Target, a 4'-phosphopantetheinyl transferase domain-containing protein from Agaricomycetes: MAILGIGVDLVHVPHIAAALSRHPSRFPGRILSTSELSDWRKLADAAAAERVRFLAVRWAVKEAAYKALSAAYRPVWHELTYAHGLDGRPMLQYQPKEGPTPRLKALHTSVSHDGEYVIANVLAEEGGGCNRATPAKAPTFARPRAGLKA

Starting binder, a 69-residue minibinder: MERVPRMSPEERRELVDMILDMMAISGSGPDSEFRLYVLEEMADDPESRRIVREIYEEAEREFRRRRRQ

This is the structural model for those sequences.
Amino acid sequence: MAILGIGVDLVHVPHIAAALSRHPSRFPGRILSTSELSDWRKLADAAAAERVRFLAVRWAVKEAAYKALSAAYRPVWHELTYAHGLDGRPMLQYQPKEGPTPRLKALHTSVSHDGEYVIANVLAEEGGGCNRATPAKAPTFARPRAGLKA
Amino acid sequence: MERVPRMSPEERRELVDMILDMMAISGSGPDSEFRLYVLEEMADDPESRRIVREIYEEAEREFRRRRRQ
Repeated sequence: MAILGIGVDLVHVPHIAAALSRHPSRFPGRILSTSELSDWRKLADAAAAERVRFLAVRWAVKEAAYKALSAAYRPVWHELTYAHGLDGRPMLQYQPKEGPTPRLKALHTSVSHDGEYVIANVLAEEGGGCNRATPAKAPTFARPRAGLKA
Repeated sequence: MERVPRMSPEERRELVDMILDMMAISGSGPDSEFRLYVLEEMADDPESRRIVREIYEEAEREFRRRRRQ
């Protein structure tokens, strides 16, 4: 088994609450993937604490994921999705918008919360052919060329 | 006449304040490259991307200033 990296992040939940309170649309929109935004909308009528924890967990997991992946990849917020699998286990998915599928065997994650804190761990397990000297394509700042054929 | 998207001073301040909140969550200004990637990736055209970069750099300077005292 080859480990690409490990990351940890500790989040002080009131900071998340403050950011959400001041930027109720812009803040979630910057950190959530498309599927996570769908789940977020389903929480529109949920308790404030539940909504804040949803964001805090995803922030912590994604910061930890960046640290775990940074030897070979440059993930952005919306390319990472945190969800639960069929057995209820947390699952983390990394899908770059451009470039090949990452050569990862697994992204293991564990999250815990107590009091005002959330802690997340991510362990990135290499798949066949992962080369730290030749990282997968990072997101580019150049606009993708639109192809139109009539 | 070409229209260039422009933030009002109030809208710009709100975005700077949000970025400062994000920096406070991480407790770090040193991750600026990661956060810059996120902001520039979200911008769909060169002018918007440039504006977002300038705003992020302004927020980063302000964050460092506040931390130094």

The target site combined a nonpolar patch (Ile16, Phe27, Trp59) with a largely basic rim (His15, Arg22, His23, Arg26, Arg30) and extended toward Glu63, Tyr66 and residues 74–78. The starting binder engaged it through helix 1, with Met18, Met22 and Ile25 packing around target Phe27 and Asp21 pairing with target Arg22. All structures and effects on binding described here were computed, and none was tested experimentally.

## Design 1

F34L and Y37M replaced two aromatic residues in binder helix 2, neither in steady contact with the target. Predicted affinity was essentially unchanged, and the starting sequence was kept. The pose shifted, but neither new side chain engaged the target.

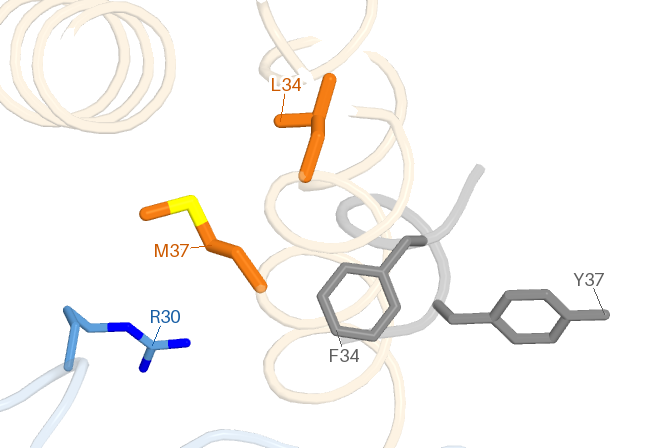
F34L and Y37M near target Arg30, with the old binder overlaid on the new pose (old side chains gray, new ones orange, target residues blue). Here and below, any dashes link polar atoms that lie close in one sampled model; the text follows the consensus of the predictions, so the two can differ.

## Design 2

E40R reversed the charge of a helix 2 residue with no persistent target contact. The calculation was indifferent, and the substitution was dropped. In a shifted pose, Arg40 packed against target Val76 and paired with Glu79, contacts perhaps too exposed to add much.

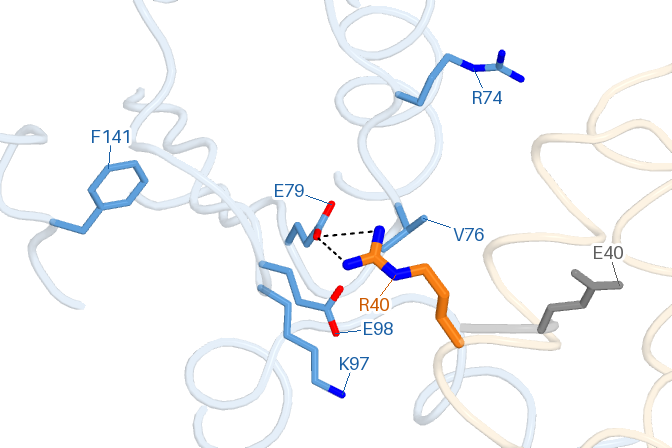
E40R with target Arg74, Val76 and Glu79.

## Design 3

A24K altered a helix 1 residue whose backbone hydrogen-bonded to target His15, while Y37R and M42F replaced unengaged helix 2 residues. Predicted affinity increased greatly, making this the best design so far.

Lys24 packed on target His15, Phe42 on target Arg30, and Arg37 formed a salt bridge with target Glu63 while lying against Tyr66 and Trp77. As the pose shifted, binder Met22 and Glu41 also reached target Trp77. Arginine suits a carboxylate flanked by aromatic rings, and recruiting helix 2 probably explained the gain, although no substitution was tested alone.

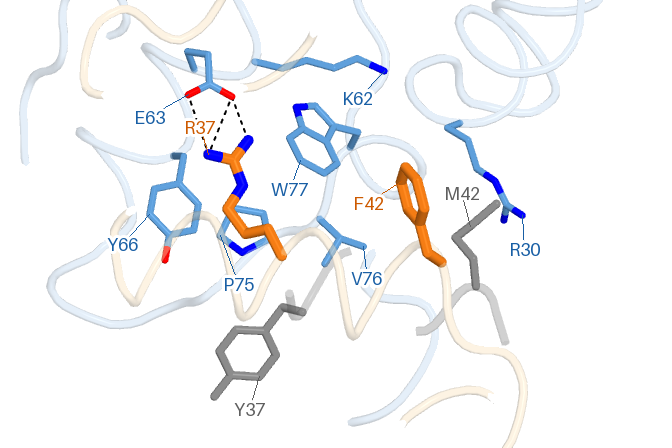
Y37R and M42F with target Arg30, Glu63, Tyr66 and Trp77.

## Design 4

E33L removed a helix 2 glutamate that packed against and hydrogen-bonded to target Tyr66. The calculation disfavored it, and Glu33 stayed. Leucine kept only the packing, and the pose moved, separating binder Arg37 and Glu41 from their packing on target Trp77. A branched, nonpolar side chain may fit this edge poorly.

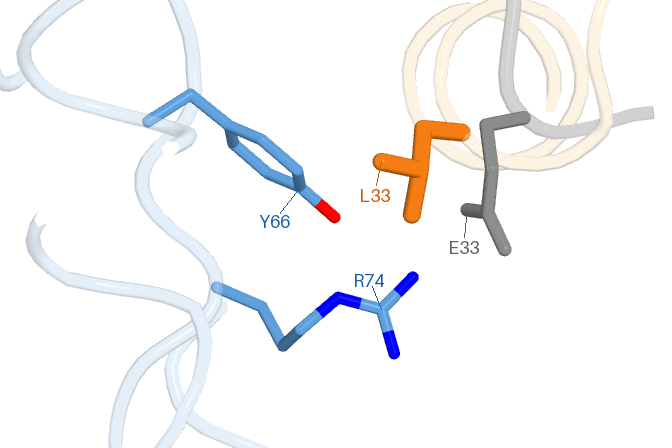
E33L beside target Tyr66 and Arg74.

## Design 5

L36R placed a positive charge at a helix 2 position that lacked steady target contact. Predicted affinity increased, and this became the best design so far. Arg36 packed against target Arg74, and binder Arg37 gained contact with target Val76. Guanidinium groups can stack despite their like charges, so the added packing may have outweighed the repulsion.

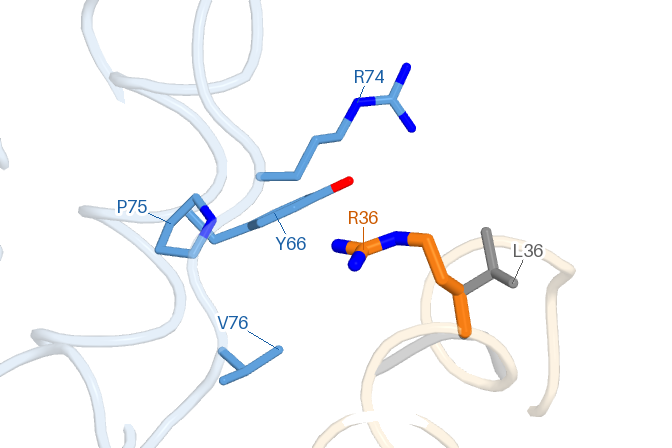
L36R with target Tyr66, Arg74 and Val76.

## Design 6

E40A shortened a helix 2 side chain that only grazed target Val76. Predicted affinity held steady, and the substitution was not adopted. Alanine grazed the same residue, suggesting that the glutamate contributed little.

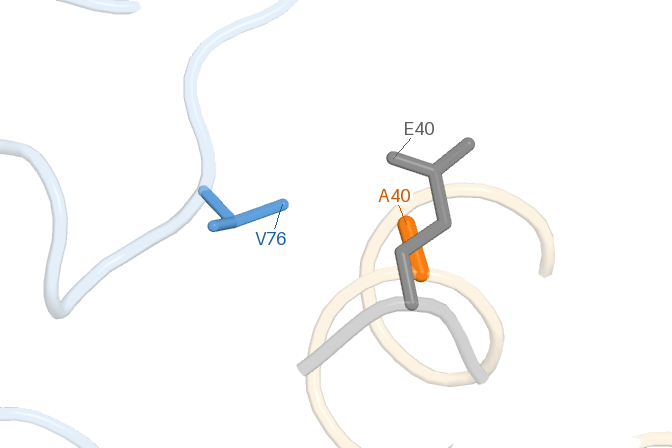
E40A beside target Val76.

## Design 7

E41L replaced a helix 2 glutamate that packed along target Val76, Trp77 and His78, hydrogen-bonding to the backbone of the last two and to the His78 side chain. Predicted affinity decreased, so Glu41 was retained. Leu41 packed on target Arg30 and Trp77, and its backbone bonded to Arg30, but the hydrogen bonds to the loop were gone. That exposed backbone probably needed a polar partner.

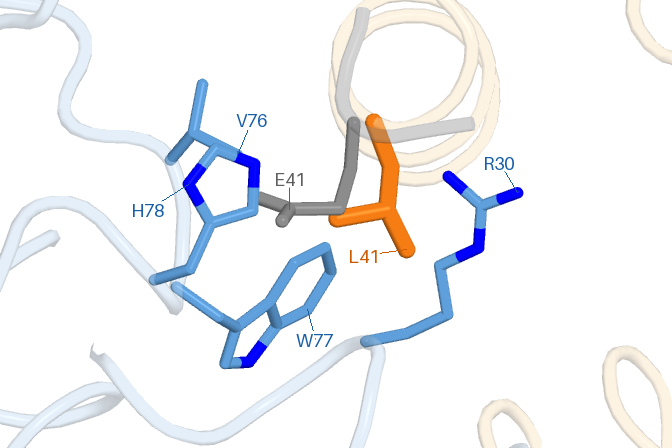
E41L with target Arg30, Val76, Trp77 and His78.

## Design 8

M18F, E33R and V38S were combined. In helix 1, Met18 had packed on target His23, Arg26 and Phe27; in helix 2, Glu33 had engaged target Tyr66 and Arg74, and Val38 target Trp77. The set was disfavored by the calculation and discarded.

Phe18 added packing on target Arg30 and Ser38 bonded to the target Trp77 backbone, whereas Arg33 only brushed Tyr66. The pose shifted, costing binder Glu14 its salt bridge to target Arg26 and binder Met22 its packing on target Phe27. The rigid ring may have displaced helix 1, but its effect was not isolated.

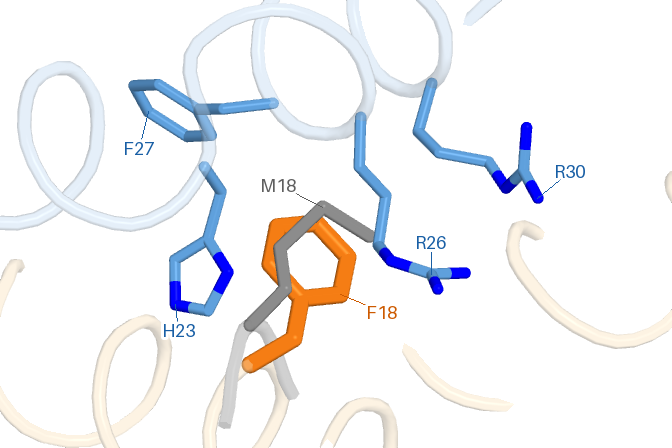
M18F with target His23, Arg26, Phe27 and Arg30.

## Design 9

I25M changed the helix 1 residue nestled among target His15, Ile16, Phe27 and Trp59, and E33P removed the glutamate bound to target Tyr66 and Arg74. Predicted affinity fell sharply, and neither was kept. Met25 preserved the packing and added target Ala19, while Pro33 scarcely reached Tyr66 in the shifted pose. Proline may have distorted helix 2, although a cost from the more flexible methionine could not be excluded.

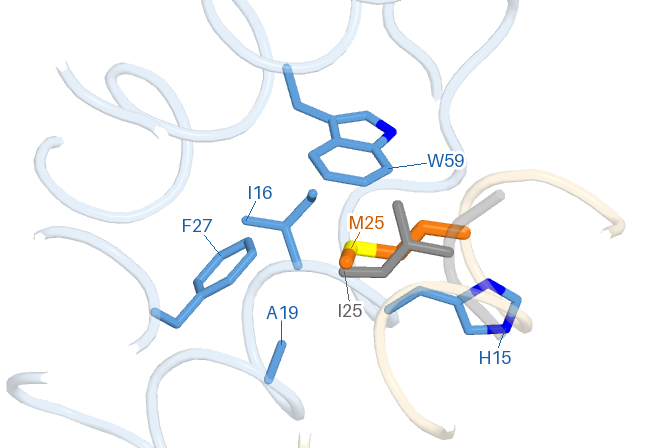
I25M among target His15, Ile16, Ala19, Phe27 and Trp59.

## Design 10

E11K in helix 1 and E40K in helix 2 reversed charges in slight contact with target Arg26 and Val76, respectively, while F42M replaced the ring packed on target Arg30. The calculation showed no clear preference, and the best design so far stood. Lys11 lay near the like-charged Arg26, Lys40 paired with target Glu79, and Met42 still packed on Arg30. Either these effects offset one another or each was small.

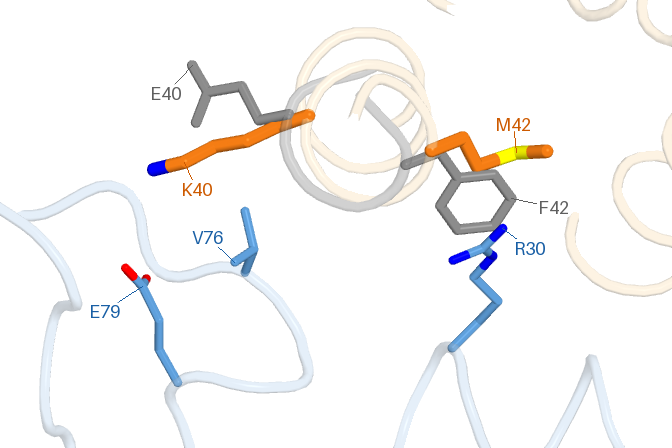
E40K and F42M with target Arg30, Val76 and Glu79.

## Design 11

D17L and D21W in helix 1 accompanied E41T in helix 2. Asp17 had skimmed target His23, Asp21 had contacted target Ala19, Arg22 and His23, and Glu41 had bound the target's Val76–His78 loop. The combination was strongly disfavored by the calculation and set aside.

The binder adopted a different pose, with Leu17 unengaged, Trp21 on target His15, and Thr41 contacting target Arg30 and Trp77 but not His78. Losing polar anchors on both helices plausibly caused the rearrangement.

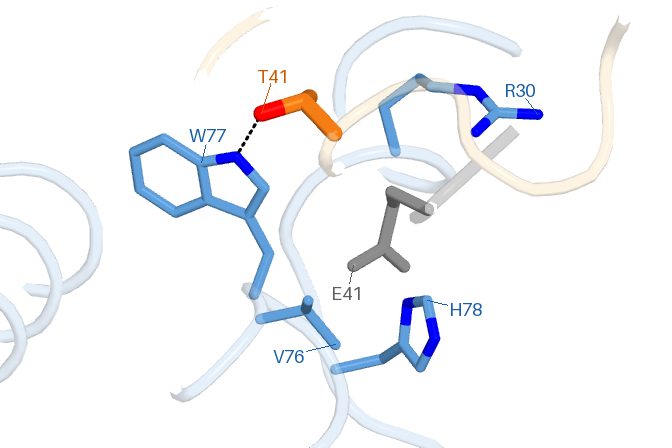
E41T with target Arg30, Val76, Trp77 and His78.

## Design 12

M1D changed the binder's unengaged N-terminal residue, and E41N shortened and neutralized the side chain bound to target Val76, Trp77 and His78. The calculation favored the pair, which was carried forward in the new best design so far.

Asn41 retained the loop contacts and added a hydrogen bond to the target Arg30 backbone. Binder Phe42 also gained a backbone hydrogen bond to Arg30, and binder Leu15 packed on target Arg26. An amide both donates and accepts hydrogen bonds, which suits exposed backbone. Because Asp1 made no steady contact, E41N was the likelier cause, though it was not tested alone.

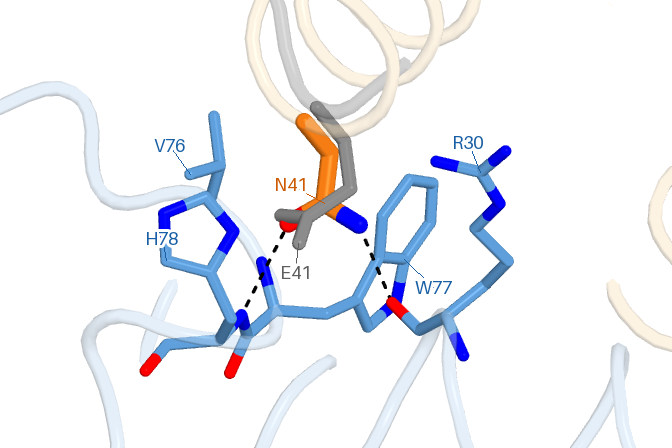
E41N with target Arg30, Val76, Trp77 and His78.

## Design 13

L15H, M18L and M23I all lay in helix 1, where Leu15 had packed on target Arg26, Met18 had spanned target His23, Arg26, Phe27 and Arg30, and Met23 had been unengaged. A large decrease in predicted affinity followed, and all three were dropped.

The new histidine hydrogen-bonded to target Arg26 and Arg30, Leu18 lost Arg30, and Ile23 remained unengaged. The pose shifted, and binder Glu14 lost its hydrogen bond to target His23. These contacts did not readily explain so large a decrease.

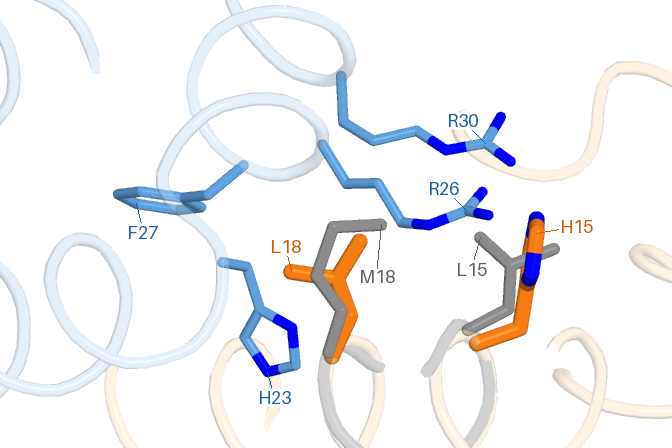
L15H and M18L with target His23, Arg26, Phe27 and Arg30.

## Design 14

E14L removed a helix 1 glutamate that hydrogen-bonded to target His23 and paired with Arg26, while I25L rearranged the side chain in the nonpolar patch. Predicted affinity decreased, and the pair was not retained. Leu25 kept the same partners, but Leu14 made only glancing contact, and binder Leu15 and Lys24 lost their packing. Removing an acid from the basic rim was the more evident cost.

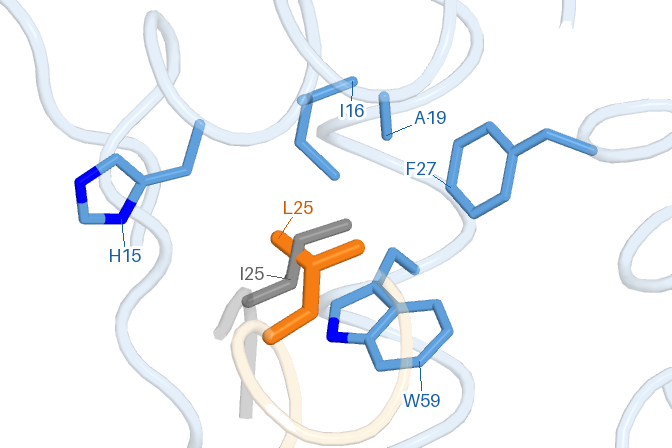
I25L among target His15, Ile16, Phe27 and Trp59.

## Design 15

E33R, now alone, replaced the helix 2 glutamate that bonded to target Tyr66 and Arg74. Predicted affinity was about the same, and Glu33 was kept. Arg33 packed on Tyr66 without either polar interaction. Those bonds therefore seemed dispensable, and the contrast with leucine suggested a preference for a long, hydrophilic side chain. The decrease in design 8 probably involved its other substitutions.

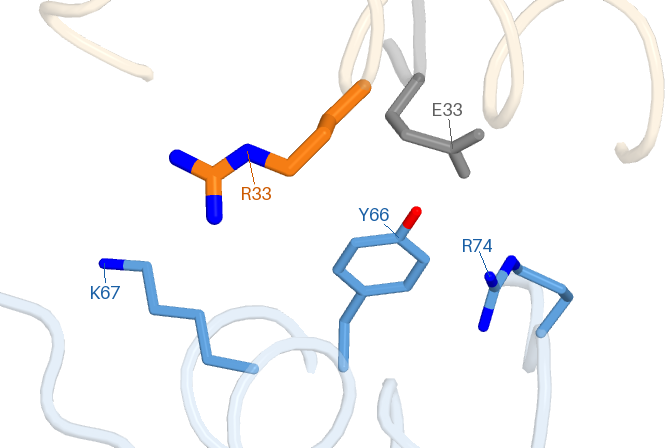
E33R with target Tyr66, Lys67 and Arg74.

## Design 16

M18L altered the helix 1 methionine spanning target His23, Arg26, Phe27 and Arg30, and E40D shortened a helix 2 residue at the fringe of target Val76 and His78. The pair was neutral in the calculation and was not adopted. Leu18 kept all those partners except Arg30, and Asp40 remained peripheral. This tolerance pointed toward L15H or M23I, alone or in combination, as the problem in design 13.

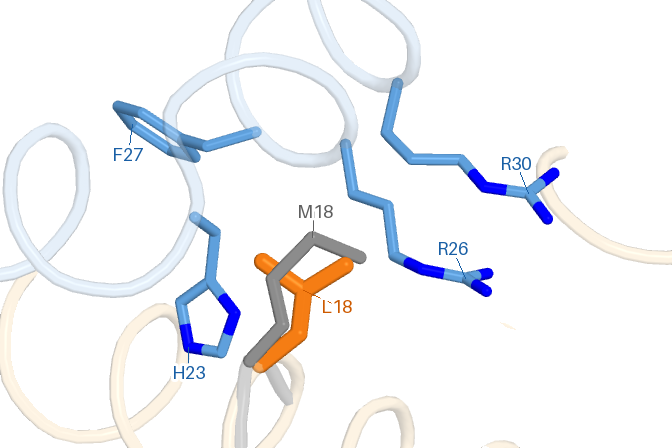
M18L with target His23, Arg26, Phe27 and Arg30.

## Design 17

I25N replaced the helix 1 isoleucine in the nonpolar patch, and E40Y enlarged the helix 2 residue bordering target Val76 and His78. Predicted affinity dropped steeply, leaving the best design so far unchanged. Asn25 kept target His15 and Trp59 but lost Ile16 and Phe27, while Tyr40 bonded to the target Thr140 backbone. Since position 40 had tolerated varied substitutions, the polar amide in a hydrophobic pocket was the probable cause.

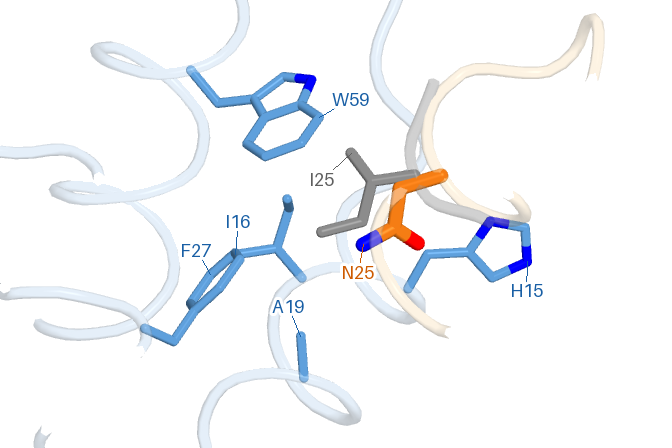
I25N among target His15, Ile16, Phe27 and Trp59.

## Design 18

E14R reversed the helix 1 charge facing target His23 and Arg26, and F34K replaced a helix 2 ring that by now packed on target Trp77. The calculation strongly disfavored the pair, and it was discarded. No reliable pose emerged, so new contacts could not be assigned. Repulsion from Arg26 and loss of aromatic packing were both plausible causes.

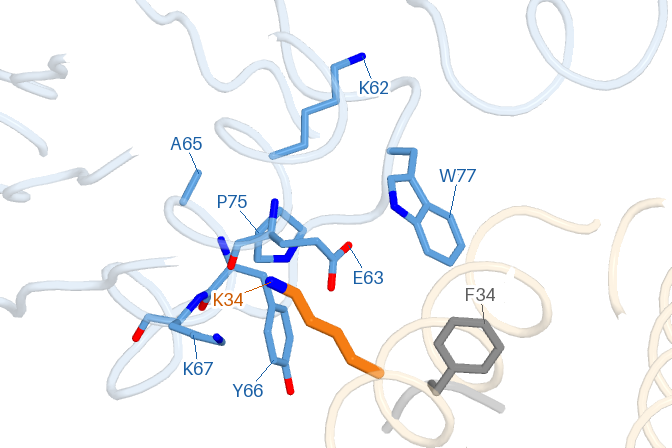
F34K overlaid on the earlier design's pose, near target Glu63, Tyr66 and Trp77.

## Design 19

E14I, D21E and I25K changed three helix 1 residues: Glu14 had bound target His23 and Arg26, Asp21 had contacted target Ala19 and Arg22, and Ile25 had filled the nonpolar patch. Predicted affinity decreased greatly, and none was kept. The binder could not be placed with confidence. Burying a lysine while removing an acid from the basic rim would be expected to cost more than lengthening Asp21.

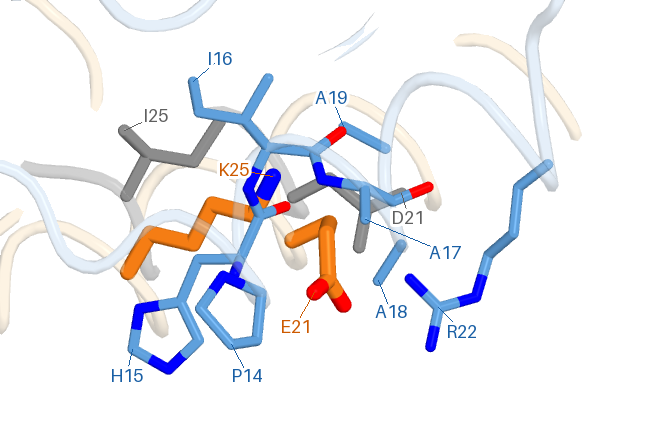
I25K and D21E overlaid on the earlier design's pose, near target His15, Ile16, Ala19 and Arg22.

## Final design and site preferences

Design 12 was the best overall, carrying M1D, A24K, L36R, Y37R, E41N and M42F. Its interface was modeled with confidence, and its predicted affinity was far above that of the starting binder.

Final sequence: DERVPRMSPEERRELVDMILDMMKISGSGPDSEFRRRVLENFADDPESRRIVREIYEEAEREFRRRRRQ

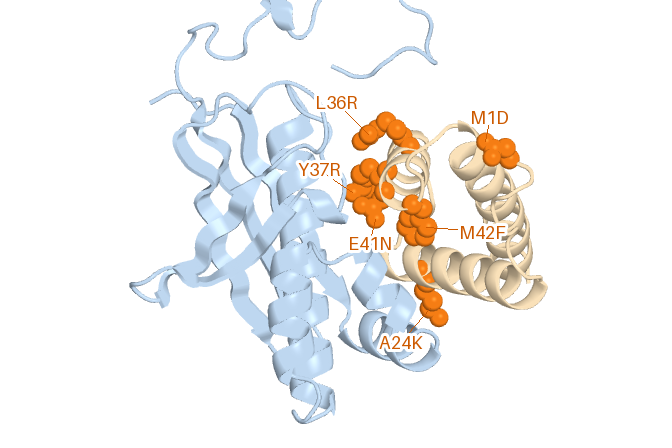
The final complex, with the target pale blue, the binder pale orange and side chains that differ from the start shown as orange spheres.

The predictions favored a binder that engaged the target with both helices. On helix 1, this meant hydrophobic side chains at 18, 22 and 25 around target Phe27 and Trp59, leucine at 15 against target Arg26, and acids at 14 and 21 facing target Arg26 and Arg22. On helix 2, it meant arginine at 36 against target Arg74, arginine at 37 reaching target Glu63, a small amide at 41 for the target backbone at Arg30, Trp77 and His78, and nonpolar packing from 34, 38 and 42 on target Trp77 and Arg30. Position 33 accepted a long side chain of either charge, and position 40 was permissive.

The calculation disfavored leucine at 33 or 41. It also argued against polar or charged residues at 25, loss of the acids at 14 and 21, lysine at 34 and proline at 33, although these were seen only in combination with other substitutions.